A minibinder against a Cloacibacillus endopeptidase

The starting design is a 71-residue helical minibinder that lays its first two helices and their connecting loop against a largely helical surface of an endopeptidase from Cloacibacillus. All structures and binding outcomes here are computed predictions, not measurements.

Target sequence: MKNNEEYRKEIAEKNRQRREEEINDLRAVLSSVSGRRFIWRLLERGGVFRSSFNAESDSYTAFNEGRRNLGLLVLNDILEADLDAFTLMQEEAKVQADLAKQEKS

Starting binder: DEEEREAAELEAKLIKTAEVLRKMRRQGMLSAEDAKEVLYYQADRYAARVGDGEVVSQLYETVDALLASDQ

Modelled complex:
């Protein structure tokens, strides 16, 4: 009969395997430019980056909090999966913003 | 011994995550409360994958220490 420590370790291992698959899926998405751009748009649309929120109507609601919370969970997933990919996403977003400024002038 | 190595690995990951979150806060991209939520989400996920209650307790102590040092 397994003791409590053995049962806890078995559950933890199943959780570890499941999370590894989830993380590998995310790493695959983050390995391409289009994948990184897609995820970045989700973070922006979720309101994770407060500076990207329009103040046009800032009625604070449970819906907006829930949408933001999902974005924060996605941010956490990225940081767990590949910190370097997140840095690259920030640099890519900055390059796109700089290019848009040059086109305007 | 295995537990000590596991705890050190997860602590190192939390520290690196906290550094990235700290930079985002300085850039104005996240509030302190948002950074706190993200760090606790990571600790929660590590806790679900750890079979040792002492390692779980240490994860949350690490998060609390990291958040206190940000003040």
């Amino acid at each position: 009969m397994k003791n409590n420590e053995e049962y806890r370790k078995e559950i933890a291992e199943k959780n570890r395997q499941r999370r590894e698959e989830e993380i590998n899926d995310l790493r695959a998405v983050l390995s391409s430019v289009s994948g990184r751009r897609f995820i970045w748009r989700l973070l922006e649309r979720g309101g994770v980056f407060r500076s990207s929120f329009n103040a046009e109507s800032d009625s604070y609601t449970a819906f907006n909090e829930g949408r933001r919370n999902l974005g924060l969970l996605v941010l956490n997933d990225i940081l767990e999966a590949d910190l370097d990919a997140f840095t690259l996403m920030q640099e890519e977003a900055k390059v796109q913003a700089d290019l848009a400024k040059q086109e305007k002038s | 011994d295995e537990e000590e190595r596991e705890a050190a690995e997860l602590e190192a990951k939390l520290i690196k995550t906290a550094e990235v979150l700290r930079k985002m806060r300085r850039q104005g991209m996240l509030s302190a409360e948002d950074a706190k939520e993200v760090l606790y989400y990571q600790a929660d996920r590590y806790a679900a994958r750890v079979g040792d209650g002492e390692v779980v307790s240490q994860l949350y102590e690490t998060v609390d220490a990291l958040l206190a040092s940000d003040q």

Binder helix 1 and the loop cover a hydrophobic patch formed by target W40, F49, L75, L79, L83 and F86. Helix 2 runs across target L72 and N76 toward a charged region around target R16, R19 and E80. Mutated residues are always the binder's.

Round 1 tries V38D+R49Y. V38 rests on target L72 and N76, while R49 lies along target N15, R16 and R19 and pairs with E80. The starting design is predicted to remain the better binder. The variant cannot be placed reliably, so contacts offer no explanation, though a charge beside target L72 may be costly.

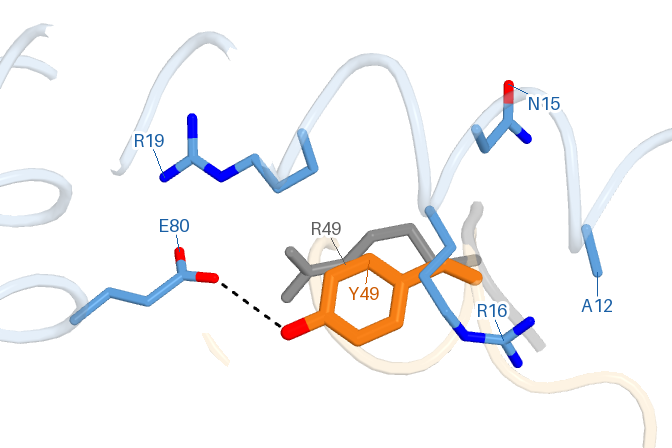
R49Y, with the old side chain gray, the new one orange, and target A12, N15, R16, R19 and E80 blue. These views use one predicted model apiece and draw its polar contacts as dashes; the text counts only contacts that most of the models share.

Round 2 tries R49Q+G51P, changing the same arginine and a loop glycine that grazes target R8, K9 and A12. The result is likely a better binder and becomes the current lead. Q49 keeps the packing and gives up the salt bridge, but no longer holds a positive charge beside target R19. P51 settles against all three of its neighbors, with a backbone hydrogen bond to target R8. Reduced repulsion and a stiffer loop may both help.

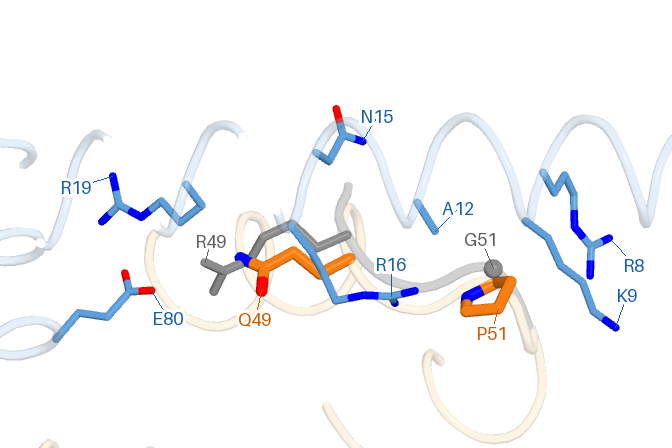
R49Q+G51P beside target R8, K9, A12, N15, R16 and R19.

Round 3 tries D34E+V38A. D34 forms salt bridges with target R50 and R68, and V38 sits against target L72 and N76. Carrying these mutations, the binder is expected to attach less firmly. E34 loses target R50, A38 loses its side-chain packing, and the binder's first loop sheds contacts. Either mutation could be responsible.

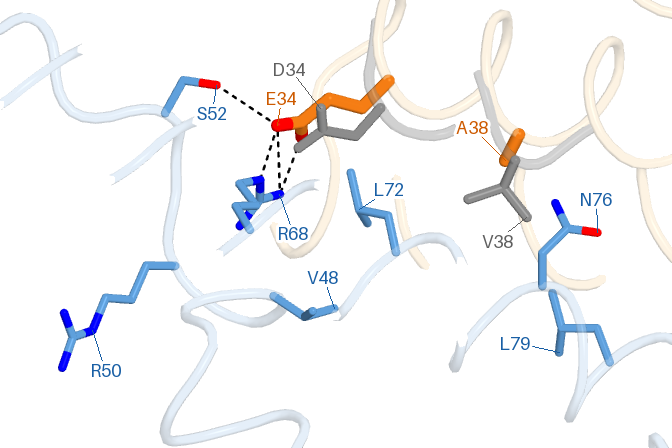
D34E+V38A beside target R50, R68, L72 and N76.

Round 4 tries L30V+Q42W. L30 nestles against target V48 and L75, and Q42 skims target N76 and E80. The variant is predicted to bind far less strongly than the current lead. No dependable pose emerges, so a loop disturbed by valine or crowding by tryptophan remains conjecture.

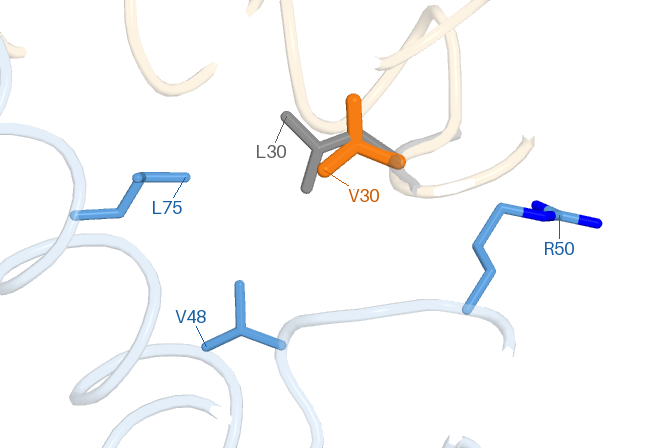
L30V beside target V48, R50 and L75.

Round 5 tries L21P+S31P, at residues touching target L79 and R50, respectively. In predicted binding, this pair underperforms the current lead. Both prolines keep those contacts, but binder M29 loses target F49 and its backbone hydrogen bond to target R50. Proline plausibly strains helix 1, the loop, or both.

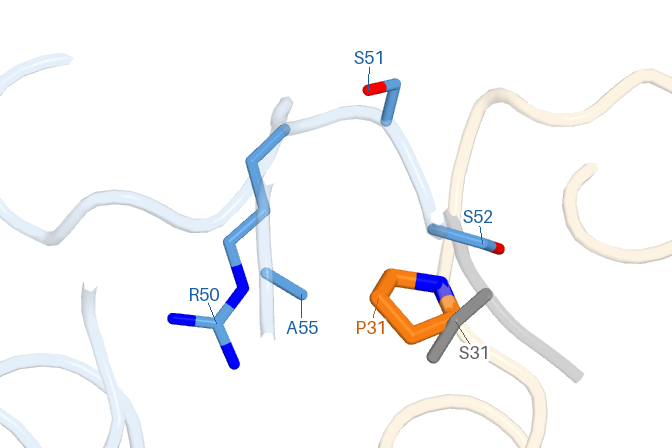
S31P beside target R50, S51, S52 and A55.

Round 6 tries E37R+G53P. E37 leans on target L72, and G53 has no lasting contact. The current lead is predicted to be outperformed, and both mutations carry forward. R37 adds a salt bridge to target E65 and a hydrogen bond to target N69, despite the nearby positive charge of target R68. P53 meets target R8. Either set of new contacts could explain the gain.

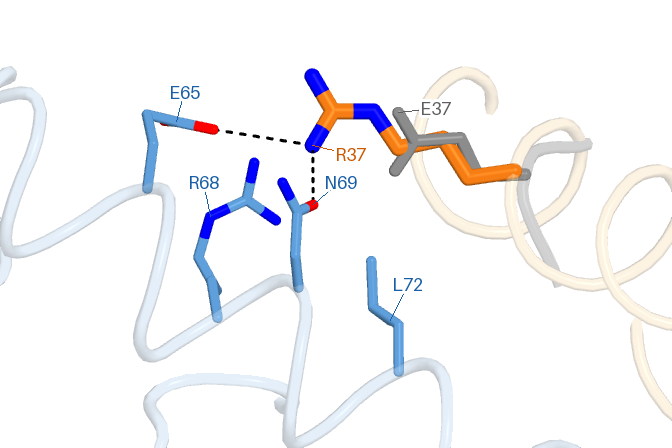
E37R beside target E65, R68, N69 and L72.

Round 7 tries D34I+R45L. D34 pairs with target R68, while R45 pairs with target D77, hydrogen-bonds to N76 and lies against R19. The variant is likely on par with the current lead, which stays. I34 rests on target R68, and L45 makes little contact. The two salt bridges seem dispensable together, perhaps because repulsion from target R19 also disappears.

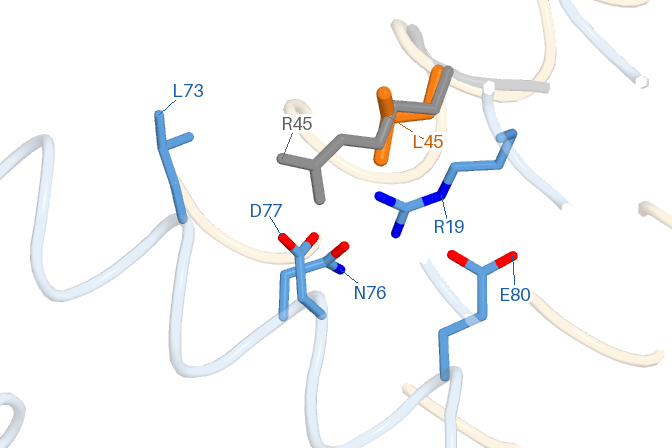
R45L beside target R19, N76, D77 and E80.

Round 8 tries V50F+P51Q. V50 only brushes target A12, whereas P51 covers target R8, K9 and A12. With this pair, the modelled binder attaches less firmly. F50 finds no stable partner, and Q51 touches only target R8, without the backbone hydrogen bond. Losing the proline's fit is a plausible cause, though it is not tested alone.

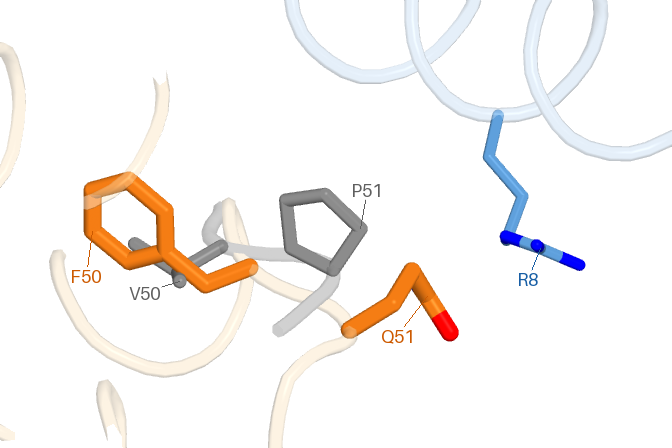
V50F+P51Q near target R8, with the old binder overlaid on the new pose.

Round 9 tries G28N+Q49H. G28 lies at the fringe of target R50 and S51, and Q49 runs along target N15, R16 and R19. Computed binding is weaker than the current lead's. N28 gains nothing, and H49 loses target R19. A ring may follow this surface less well than a flexible side chain, or the loop may prefer glycine.

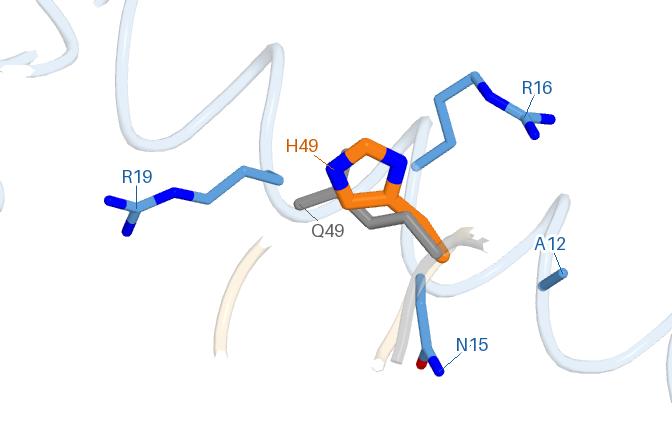
Q49H beside target A12, N15, R16 and R19.

Round 10 tries M29Y+P53W. M29 lies on target W40 and F49 and bonds to the backbone of target R50, while P53 touches target R8. The pair matches the current lead in predicted binding and is not kept. Y29 retains both aromatic partners and reaches target Q90, perhaps offsetting its lost backbone bond. W53 hardly reaches target R8, suggesting that contact matters little.

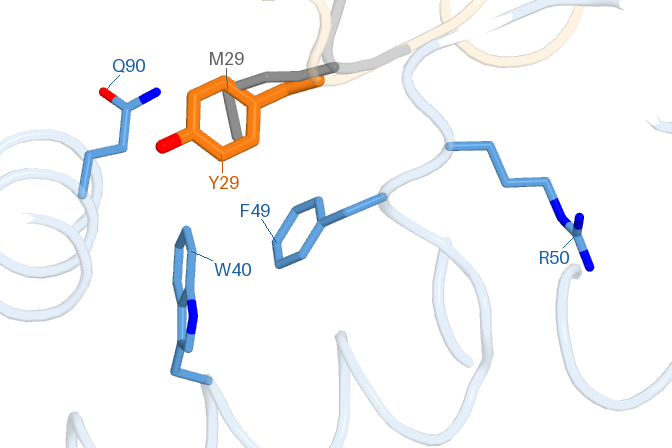
M29Y beside target W40, F49, R50 and Q90.

Round 11 tries T17I+S31M, at residues that only graze target L79 and R50, respectively. The variant is predicted to overtake the current lead, and it replaces it. Both larger side chains now pack against those partners, and binder Q42 gains a hydrogen bond to target E80. Fuller nonpolar coverage is the likely reason.

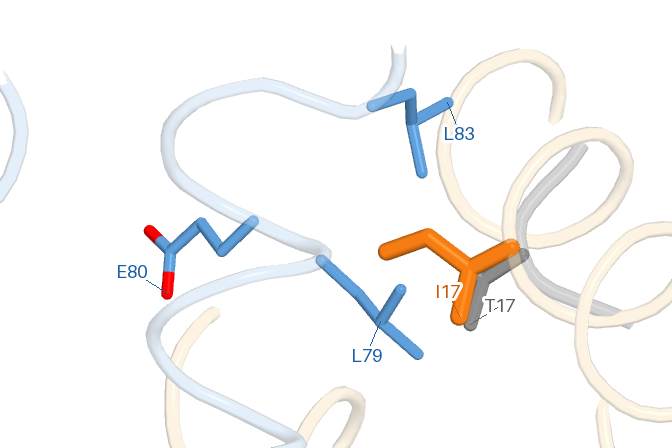
T17I beside target L79, E80 and L83.

Round 12 tries L30I+M31S. L30 contacts target L75, and M31 contacts target R50. Binding is expected to be on par with the current lead, which stays. Both contacts fade at little apparent cost. This hints that I17 matters more than M31, although the accompanying L30I prevents a clean comparison.

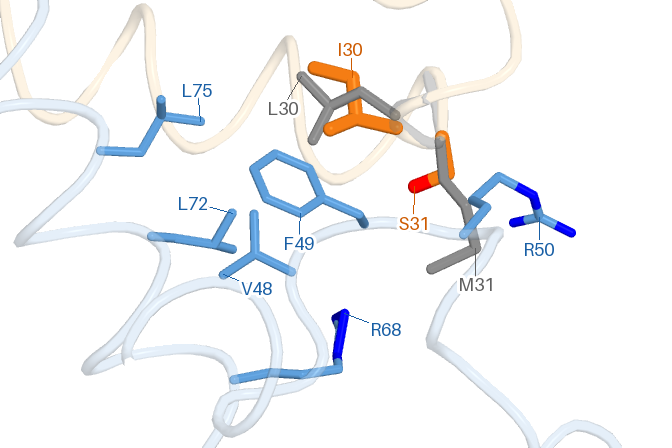
L30I+M31S beside target V48, F49, R50 and L75.

Round 13 tries E6R+Q42N. E6 is just within reach of target R16, and Q42 hydrogen-bonds to target N76 and E80. Carrying both, the binder is predicted to hold less firmly. R6 presses a like charge against target R16, and the shorter N42 keeps only target N76. The repulsion, the lost bond, or both may be responsible.

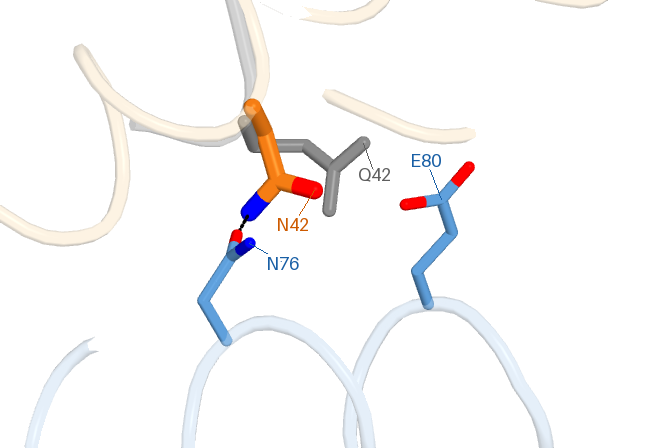
Q42N beside target N76 and E80.

Round 14 tries Q27W+Q42L+R45M+A48D. Q27 brushes target Q90, Q42 and R45 share polar bonds to target N76, D77 and E80, and A48 meets target N15. The variant is computed to bind less strongly than the current lead. W27 finds no partner, while D48 keeps the alanine's contacts. L42 and M45 still pack but make no side-chain hydrogen bonds, which may leave polar target groups unsatisfied.

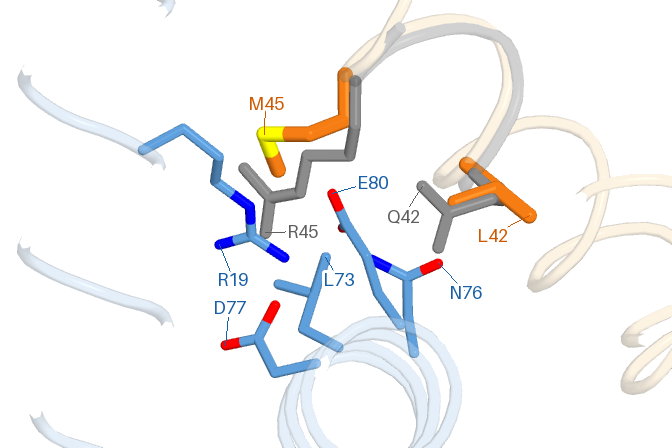
Q42L+R45M beside target R19, N76, D77 and E80.

Round 15 tries M29I+Y41I. M29 touches target F49 and bonds to the backbone of target R50, while Y41 spans target L72, L73 and N76 and hydrogen-bonds to N69. The pair stands level with the current lead in predicted binding and is not adopted. I29 keeps only the backbone bond, and I41 only target L73 and N76. The contacts do not explain why these losses are tolerated.

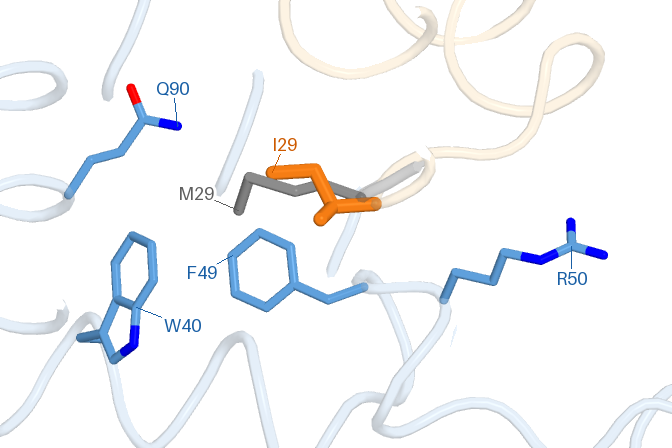
M29I beside target W40, F49, R50 and Q90.

Round 16 tries E19R+Q42N+R45Q+Y46R. Binder E19 has no steady partner, Q42 bonds to target N76 and E80, R45 bonds to target N76 and D77 beside target R19, and Y46 skims target E80. The current lead is predicted to be outperformed, and all four mutations are kept. N42 bonds to and packs against target N76, Q45 rests on target R19 without repelling it, and binder positions 19 and 46 stay largely uninvolved. Relieved repulsion may contribute, but no mutation is isolated. Q42N also appears in round 13, so its companions probably decide the difference.

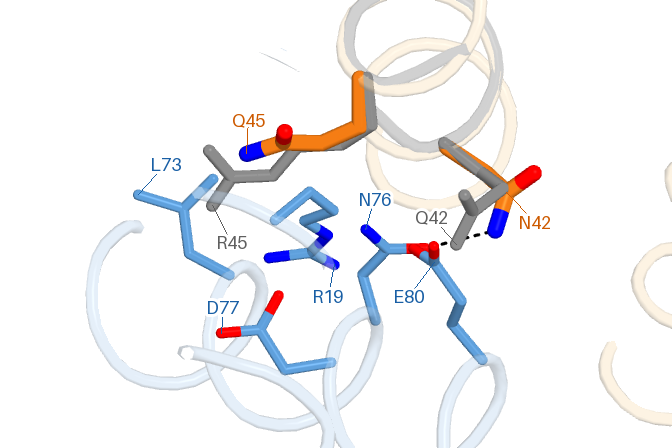
Q42N+R45Q beside target R19, N76, D77 and E80.

The best design is the round 16 variant, T17I+E19R+S31M+E37R+Q42N+R45Q+Y46R+R49Q+G51P+G53P relative to the start. It is predicted to bind far better than the starting design, with a confidently modelled interface.

Final binder: DEEEREAAELEAKLIKIARVLRKMRRQGMLMAEDAKRVLYYNADQRAAQVPDPEVVSQLYETVDALLASDQ

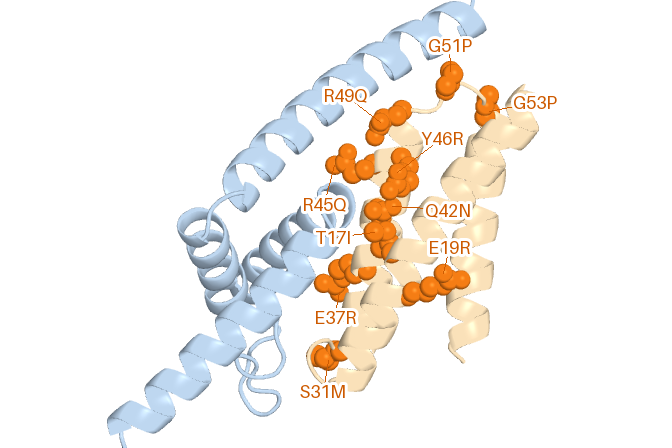
The whole final complex, with the target pale blue, the binder pale orange and side chains that differ from the start as orange spheres.

The predictions favor nonpolar side chains at binder positions 17, 20, 21, 24, 29 and 30, over target W40, F49, L75, L79 and F86, with valine at 38 against target L72 and N76. Along helix 2, they favor arginine at 37 facing target E65 and N69, an amide at 42 for target N76, and neutral glutamines at 45 and 49 beside target R19. Proline at 51 extends the interface to target R8, K9 and A12. Binder positions 29, 31, 34, 41 and 53 tolerate some variation.

Because the mutations come in groups, what to avoid is also an inference. The predictions disfavor variants with proline inside helix 1, a small or charged residue at 38, a large hydrophobic one at 42, a ring at 49, or added positive charge against target R16.